Tuning a minibinder against HypA

An exposed strand flanked by acidic residues sets a binder two chemical tasks: matching backbone groups that could just as well hydrogen bond to water, and accommodating carboxylates that are costly to bury. The site here, on the hydrogenase maturation factor HypA from an Armatimonadota bacterium, posed both.

Target sequence: MHESGPAMQLLNYVLAEAKERGASRVVAIRLNLGAGTGLSPESLDLHFQHVAEGTIAEGARLDTQEVPLVYKCAECGQTTESEDRLVYCPECGQAKLAVQSGEDLQVEAVEFA

Starting binder, 66 residues: QNALIRYEEDKLIIRFDGKEYTFKRENILWKVKNGLARLYYKGKLVFIFDVKNGRLAILVYEPEDQ

The site comprised the target's strand from G77 to S82 and its loop residues C76, E83, D84, L86 and Y88 to E91. All structures and outcomes were computed, and none was measured. Each variant was compared with the incumbent, the best design up to that point, and mutations always refer to the binder. The starting design had no reliably predicted binding position.

Y7→S, in the binder's first strand, came out ahead in the prediction. The complex now had a defined arrangement, in which S7 lay against the target's E91 and hydrogen bonded to it. A small hydroxyl side chain may have suited a space beside this carboxylate where a tyrosine ring did not. This variant became the incumbent.

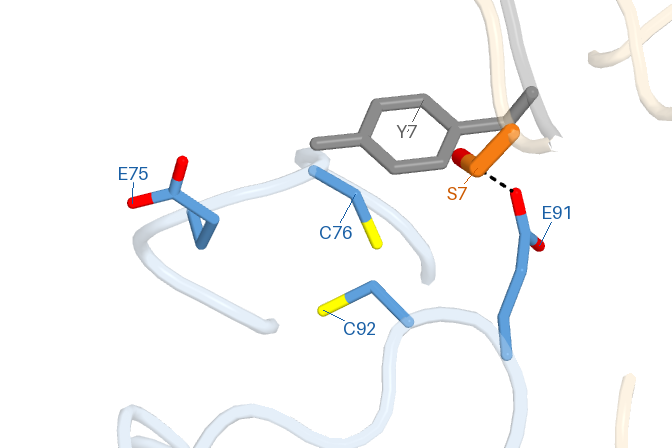
Y7→S near the target's C76, E91 and C92, with the old side chain in gray, the new one in orange and target residues in blue. Only one of the repeated predictions is pictured each time, with dashes for its possible hydrogen bonds; a bond that most other predictions lack is treated as absent in the text.

With R55→L, in a binder loop, predicted affinity decreased. Arginine had hydrogen bonded to the backbone of the target's P90, whereas leucine, whose side chain cannot donate such a bond, made no lasting contact. R55 was kept.

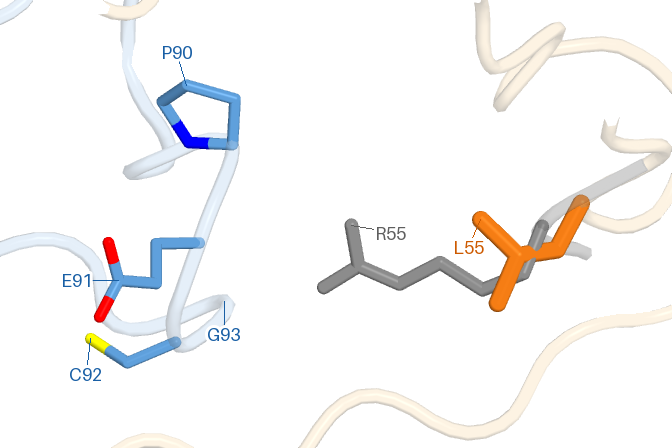
R55→L near the target's P90, E91 and C92.

V32→I, in the binder's fourth strand, was inferior by the score. Valine paired its backbone with the target's E81 and E83 and rested against S82, L86 and P90. Isoleucine preserved all of this and also reached T80, while the binder's R25 gained a hydrogen bond to the target's C76 backbone. These contacts did not explain the decline, and valine stayed.

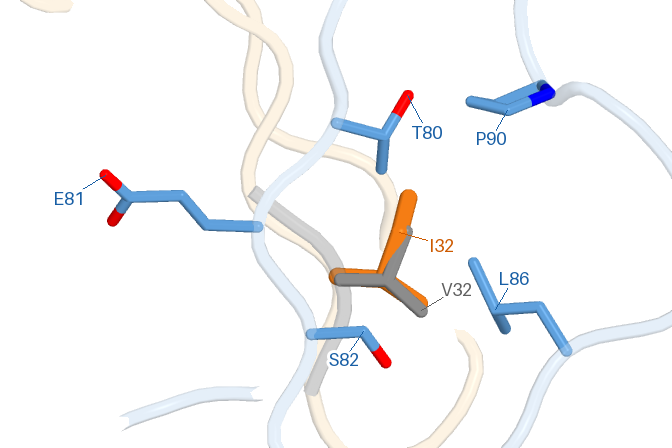
V32→I among the target's T80, E81, S82, L86 and P90.

L12→D, in the second strand, fell far behind in the prediction. Leucine had lain against the target's E91, and with aspartate the binder could no longer be placed reliably. Replacing a nonpolar neighbor of a carboxylate with another carboxylate probably both removed packing and introduced repulsion.

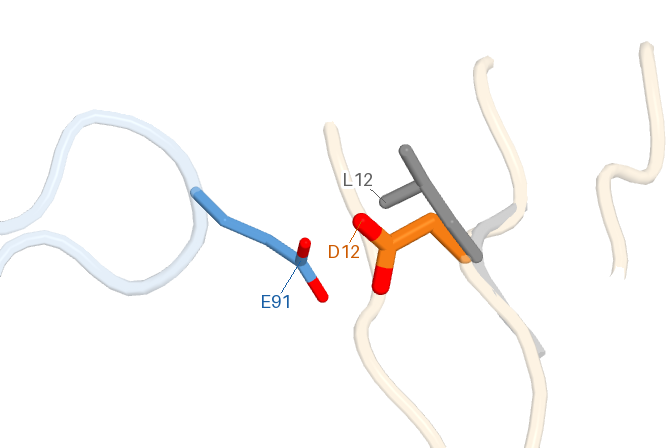
L12→D beside the target's E91, with the variant laid onto the earlier design's pose.

Combining L12→E, V32→F and R55→W sent computed binding sharply down and left the arrangement of the complex uncertain. In the incumbent, these positions supplied the contact with the target's E91, the pairing with E81 and E83, and the bond to the P90 backbone, respectively. An acid at position 12 echoed the previous variant, but either large ring could also have been responsible.

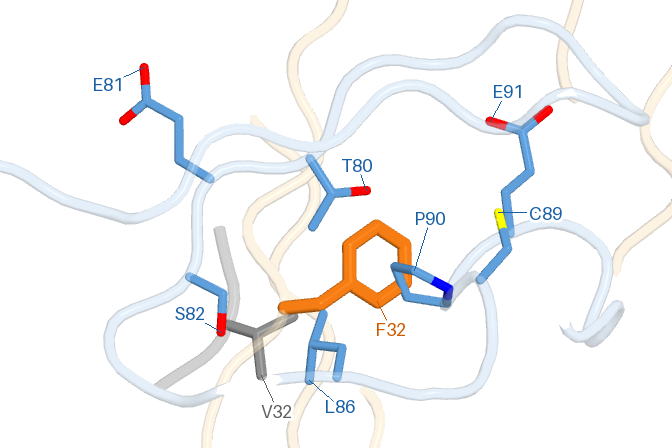
V32→F near the target's T80, S82, L86 and P90, with the variant laid onto the earlier design's pose.

A37→E, in the fifth strand, was expected to give a much weaker binder. Alanine had only grazed the target's P90, yet with glutamate no dependable complex emerged. A faint contact need not mean spare room: the longer, charged side chain may have crowded the proline or been repelled by the acidic surface.

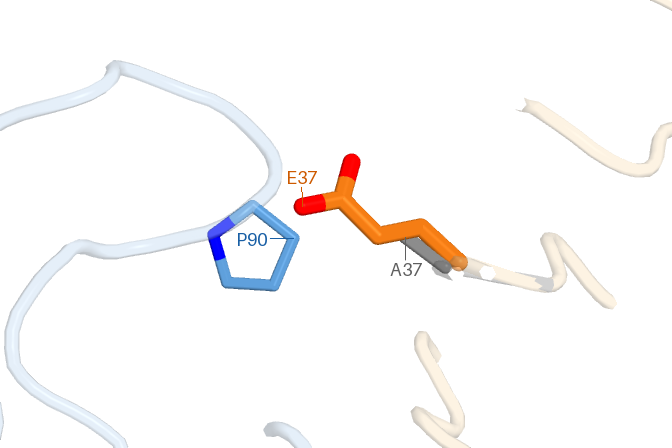
A37→E beside the target's P90.

The variant carrying L29→F, V32→S and R55→E was far inferior by the score. L29, in the fourth strand, had rested against the target's T79 and E81, V32 against S82, L86 and P90, and R55 had bonded to the P90 backbone. Afterward the binder had no settled position. Lost nonpolar surface, a reversed charge and a bulkier ring were all plausible causes that could not be separated.

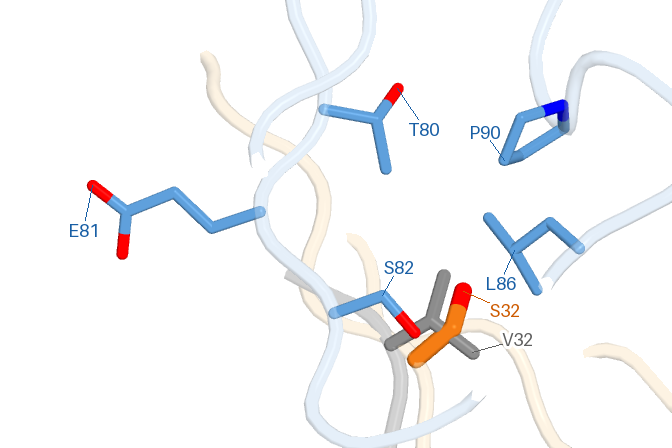
V32→S among the target's T80, E81, S82, L86 and P90.

I5→V, in the first strand, left predicted affinity about the same. Isoleucine had brushed the target's P90 and E91, and valine brushed only E91. The deleted carbon apparently contributed little, and the incumbent, still carrying only Y7→S, remained in place.

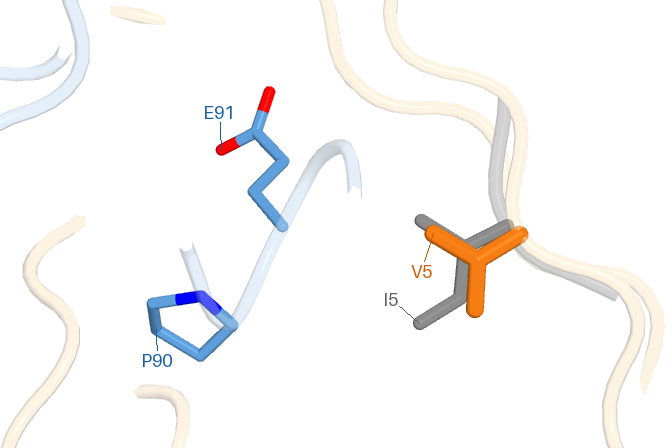
I5→V near the target's P90 and E91.

With K33→E, in the fourth strand, computed binding went steeply down. Lysine had lain along the target's E83 and formed a salt bridge with it, while the glutamate variant had no trustworthy placement. The likely reason was that an attraction between opposite charges had become a repulsion.

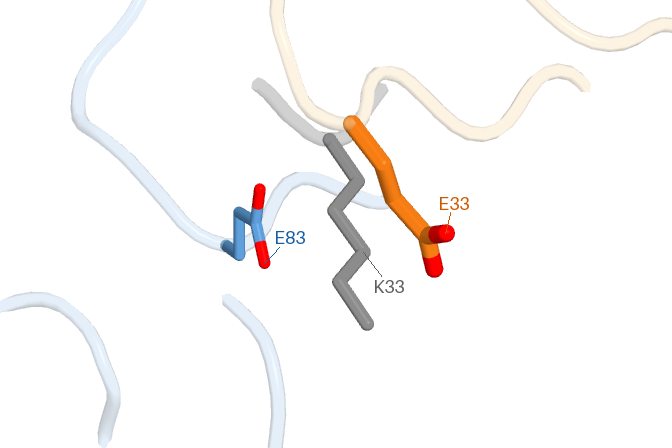
K33→E opposite the target's E83.

I28→Q, also in the fourth strand, came out behind in the prediction. Isoleucine had rested against the target's Q78 and made a backbone hydrogen bond to it. Glutamine retained both interactions and added another hydrogen bond to Q78, so the contacts offered no clear explanation. An exposed polar bond may gain little over bonding to water, and branched isoleucine generally favors strands. I28 was retained.

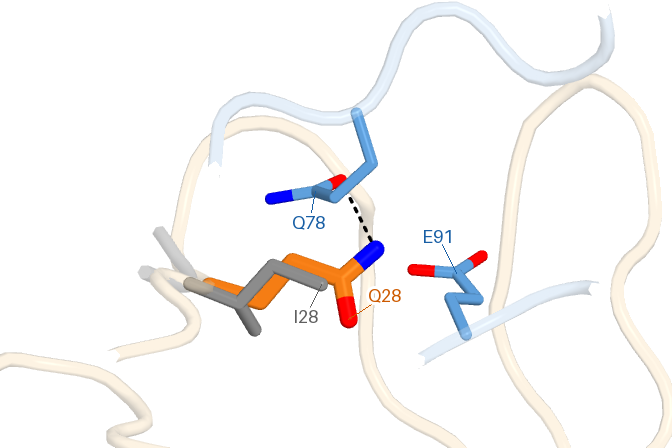
I28→Q near the target's Q78 and E91.

K33→L was expected to make a weaker binder. Leucine still lay against the target's E83 but could not form the salt bridge. Together with the glutamate variant, this suggested an order for position 33: positive was best, neutral was poorer, and negative was much poorer. Lysine stayed.

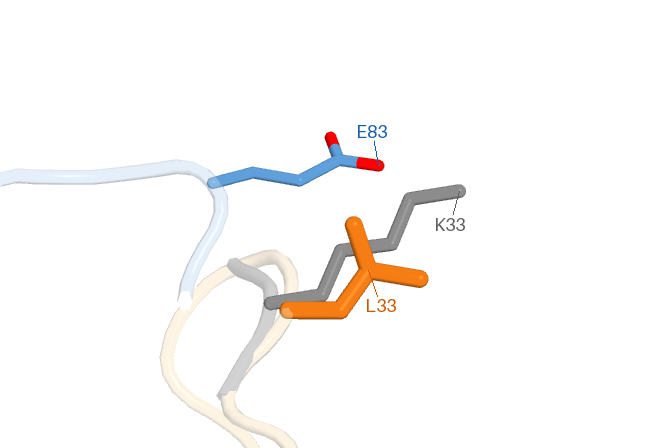
K33→L opposite the target's E83.

For V51→Q, in a binder loop, predicted affinity increased. Valine had made no persistent contact with the target, while the longer glutamine just reached P90. Its reach and polar tip may have suited the edge of the interface, although so light a touch hardly explained the gain. The new incumbent carried S7 and Q51.

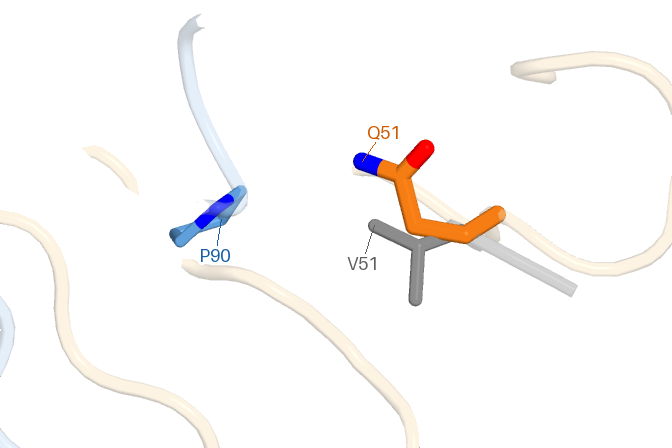
V51→Q near the target's P90.

S7→Y, L29→F and K33→E together came out far behind in the prediction. No reliable complex remained, where the incumbent had bonded S7 to the target's E91, rested L29 against T79 and E81, and paired K33 with E83. Y7 belonged to the poorly placed starting design and E33 had already been damaging alone, so the result said little about F29.

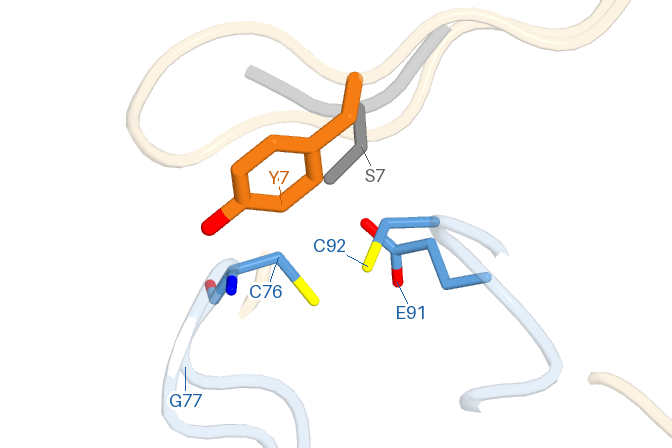
S7→Y near the target's C76, G77, E91 and C92, with the variant laid onto the earlier design's pose.

W30→T, in the middle of the fourth strand, caused a large decrease in predicted affinity. Tryptophan had spanned the target's Q78, T80, P90 and E91, hydrogen bonded to E91, and paired its backbone with E81. With threonine, the binder's position became uncertain. Threonine suits strands, but it was probably far too small to replace a ring system that linked the target's strand to its neighboring loop.

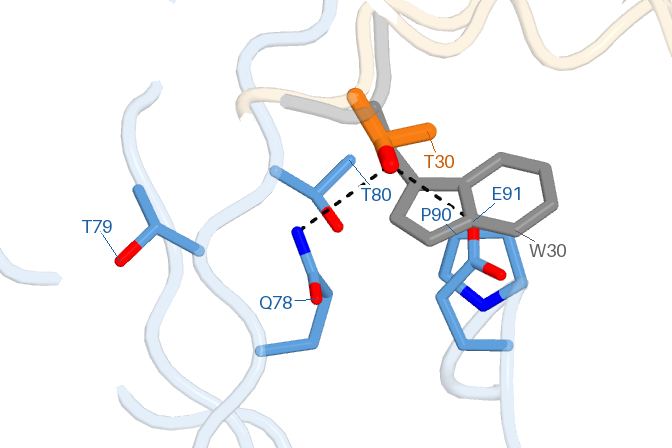
W30→T among the target's Q78, T80, P90 and E91.

S7→N proved far inferior by the score. Like serine, asparagine lay against the target's E91 and hydrogen bonded to it, so the contacts did not account for the drop. Since tyrosine had also fared poorly here, one possible reading was that the position had room only for a very small side chain. Serine stayed.

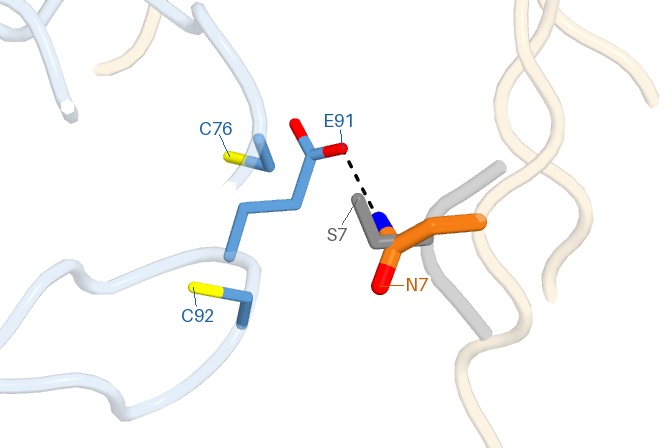
S7→N near the target's C76, E91 and C92.

With I5→K, computed binding went up. Isoleucine had only skimmed the target's E91, whereas lysine lay firmly against it, and the binder's Q51 gained a hydrogen bond to the target's Y88 backbone. No salt bridge appeared at position 5, but a long, positive side chain plausibly complemented the acidic surroundings in a way that neither isoleucine nor valine could. K5 joined S7 and Q51 in the incumbent.

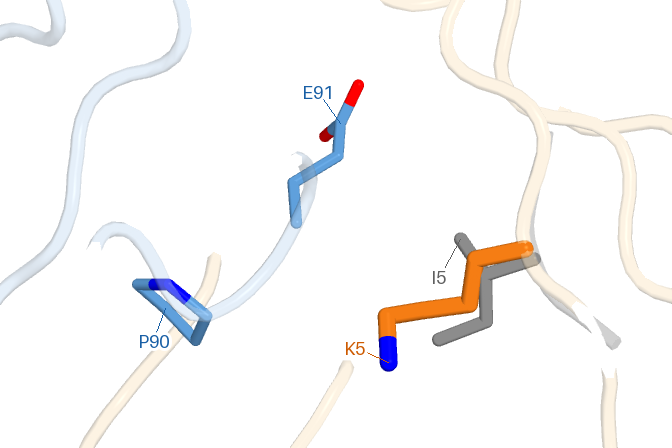
I5→K near the target's P90 and E91.

V32→I, tried on this updated incumbent, again came out behind in the prediction. As before, isoleucine kept valine's pairing with the target's E81 and E83 and its contacts with S82, L86 and P90, and added T80. The binder's L29 gained contact with the target's T79, but Q51 lost its bond to the Y88 backbone. A decline on both backgrounds suggested that the extra bulk subtly disturbed the fit, and V32 was kept.

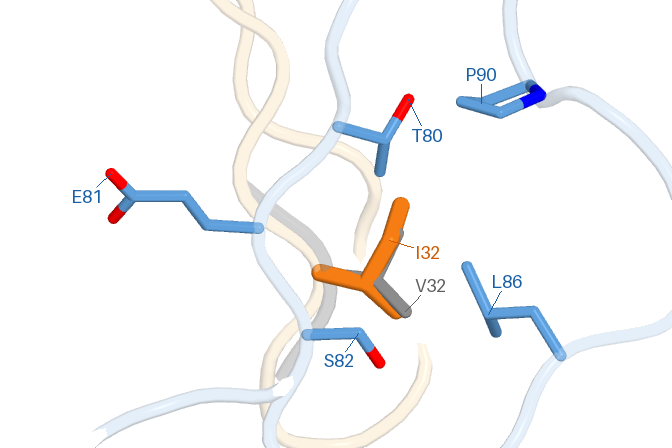
V32→I beside the target's T80, S82, L86 and P90.

R25→M, in a binder loop, lowered predicted affinity. Arginine had hydrogen bonded to the target's Q78 and formed a salt bridge with E91, while methionine only glanced off C76 and Q78. Methionine offered length without charge or hydrogen bond donors, which pointed to the guanidinium group as the useful part. R25 remained.

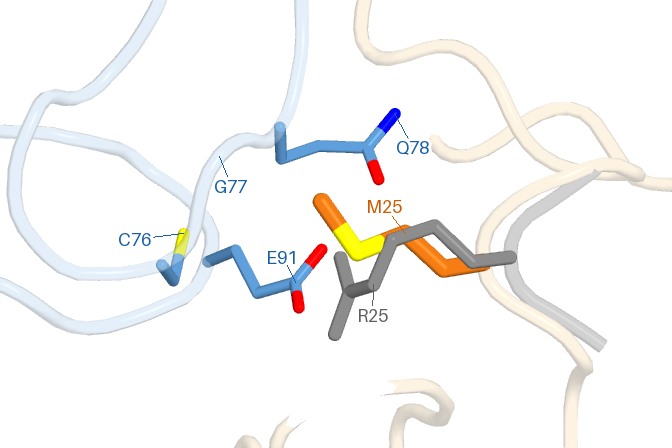
R25→M near the target's C76, Q78 and E91.

The combination of L29→K, L56→T and Y61→S was superior by the score. Leucine 29 had merely rested against the target's E81, and lysine formed a salt bridge with it. Position 56, in the seventh strand, and position 61, in a loop, had no sustained target contact before or after. The binder's R25 also traded its hydrogen bond to the target's Q78 for one to the C76 backbone. The new salt bridge was the most direct explanation, but no variant isolated it, and all three mutations were carried forward.

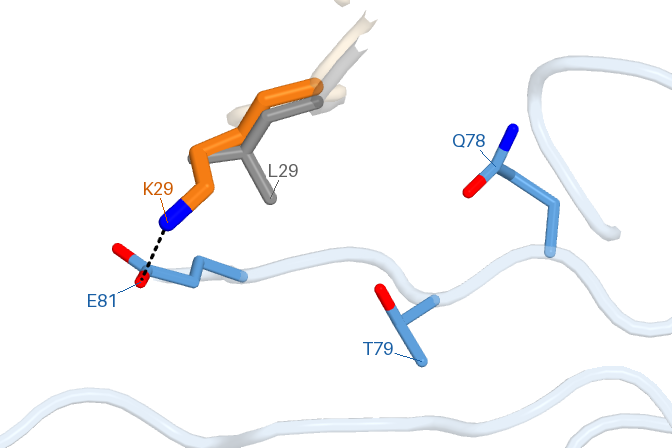
L29→K near the target's Q78, T79 and E81.

This variant was the best overall. It carried I5→K, Y7→S, L29→K, V51→Q, L56→T and Y61→S, had a confidently modelled interface, and was expected to be a much stronger binder than the starting design.

Final sequence: QNALKRSEEDKLIIRFDGKEYTFKRENIKWKVKNGLARLYYKGKLVFIFDQKNGRTAILVSEPEDQ

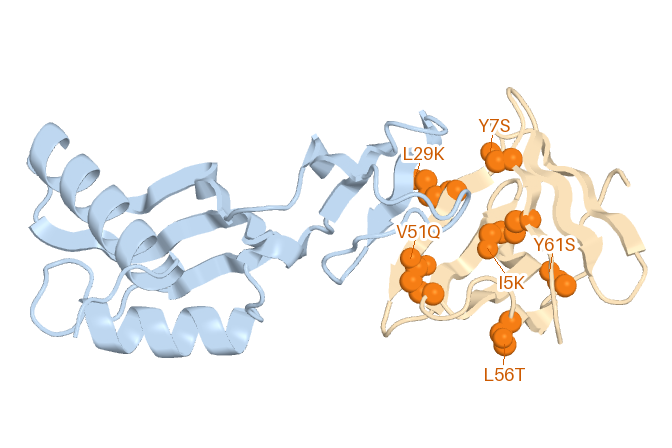
The whole final complex, with the target in pale blue, the binder in pale orange and side chains that differ from the start as orange spheres.

The predictions favored a binder that laid its fourth strand along the target's strand, with the backbones of W30 and V32 pairing with the target's E81 and E83, and the following N34 bonding to D84. Along this strand they preferred nonpolar isoleucine at 28 against the target's Q78, the broad tryptophan at 30 reaching P90 and E91, and compact valine at 32 against S82 and L86.

Around that core, they favored positive side chains facing the target's acids: K33 at E83, R25 and K5 at E91, and, less certainly, K29 at E81, which K31 also touched. The target's E91 was further met by a small hydroxyl at binder position 7 and by leucine at 12. Hydrogen bonds to the target's loop backbone completed the interface, from R25 to C76, K5 to P90 and Q51 to Y88. Arginine was preferred to leucine at 55, although it made no steady contact in the final model.

The predictions disfavored acids at binder positions 12, 33 and 37, loss of the positive charge at 25 or 33, a small replacement for W30, and extra bulk at 7 or 32. They also showed, at 28 and 32, that adding a contact did not necessarily improve a design.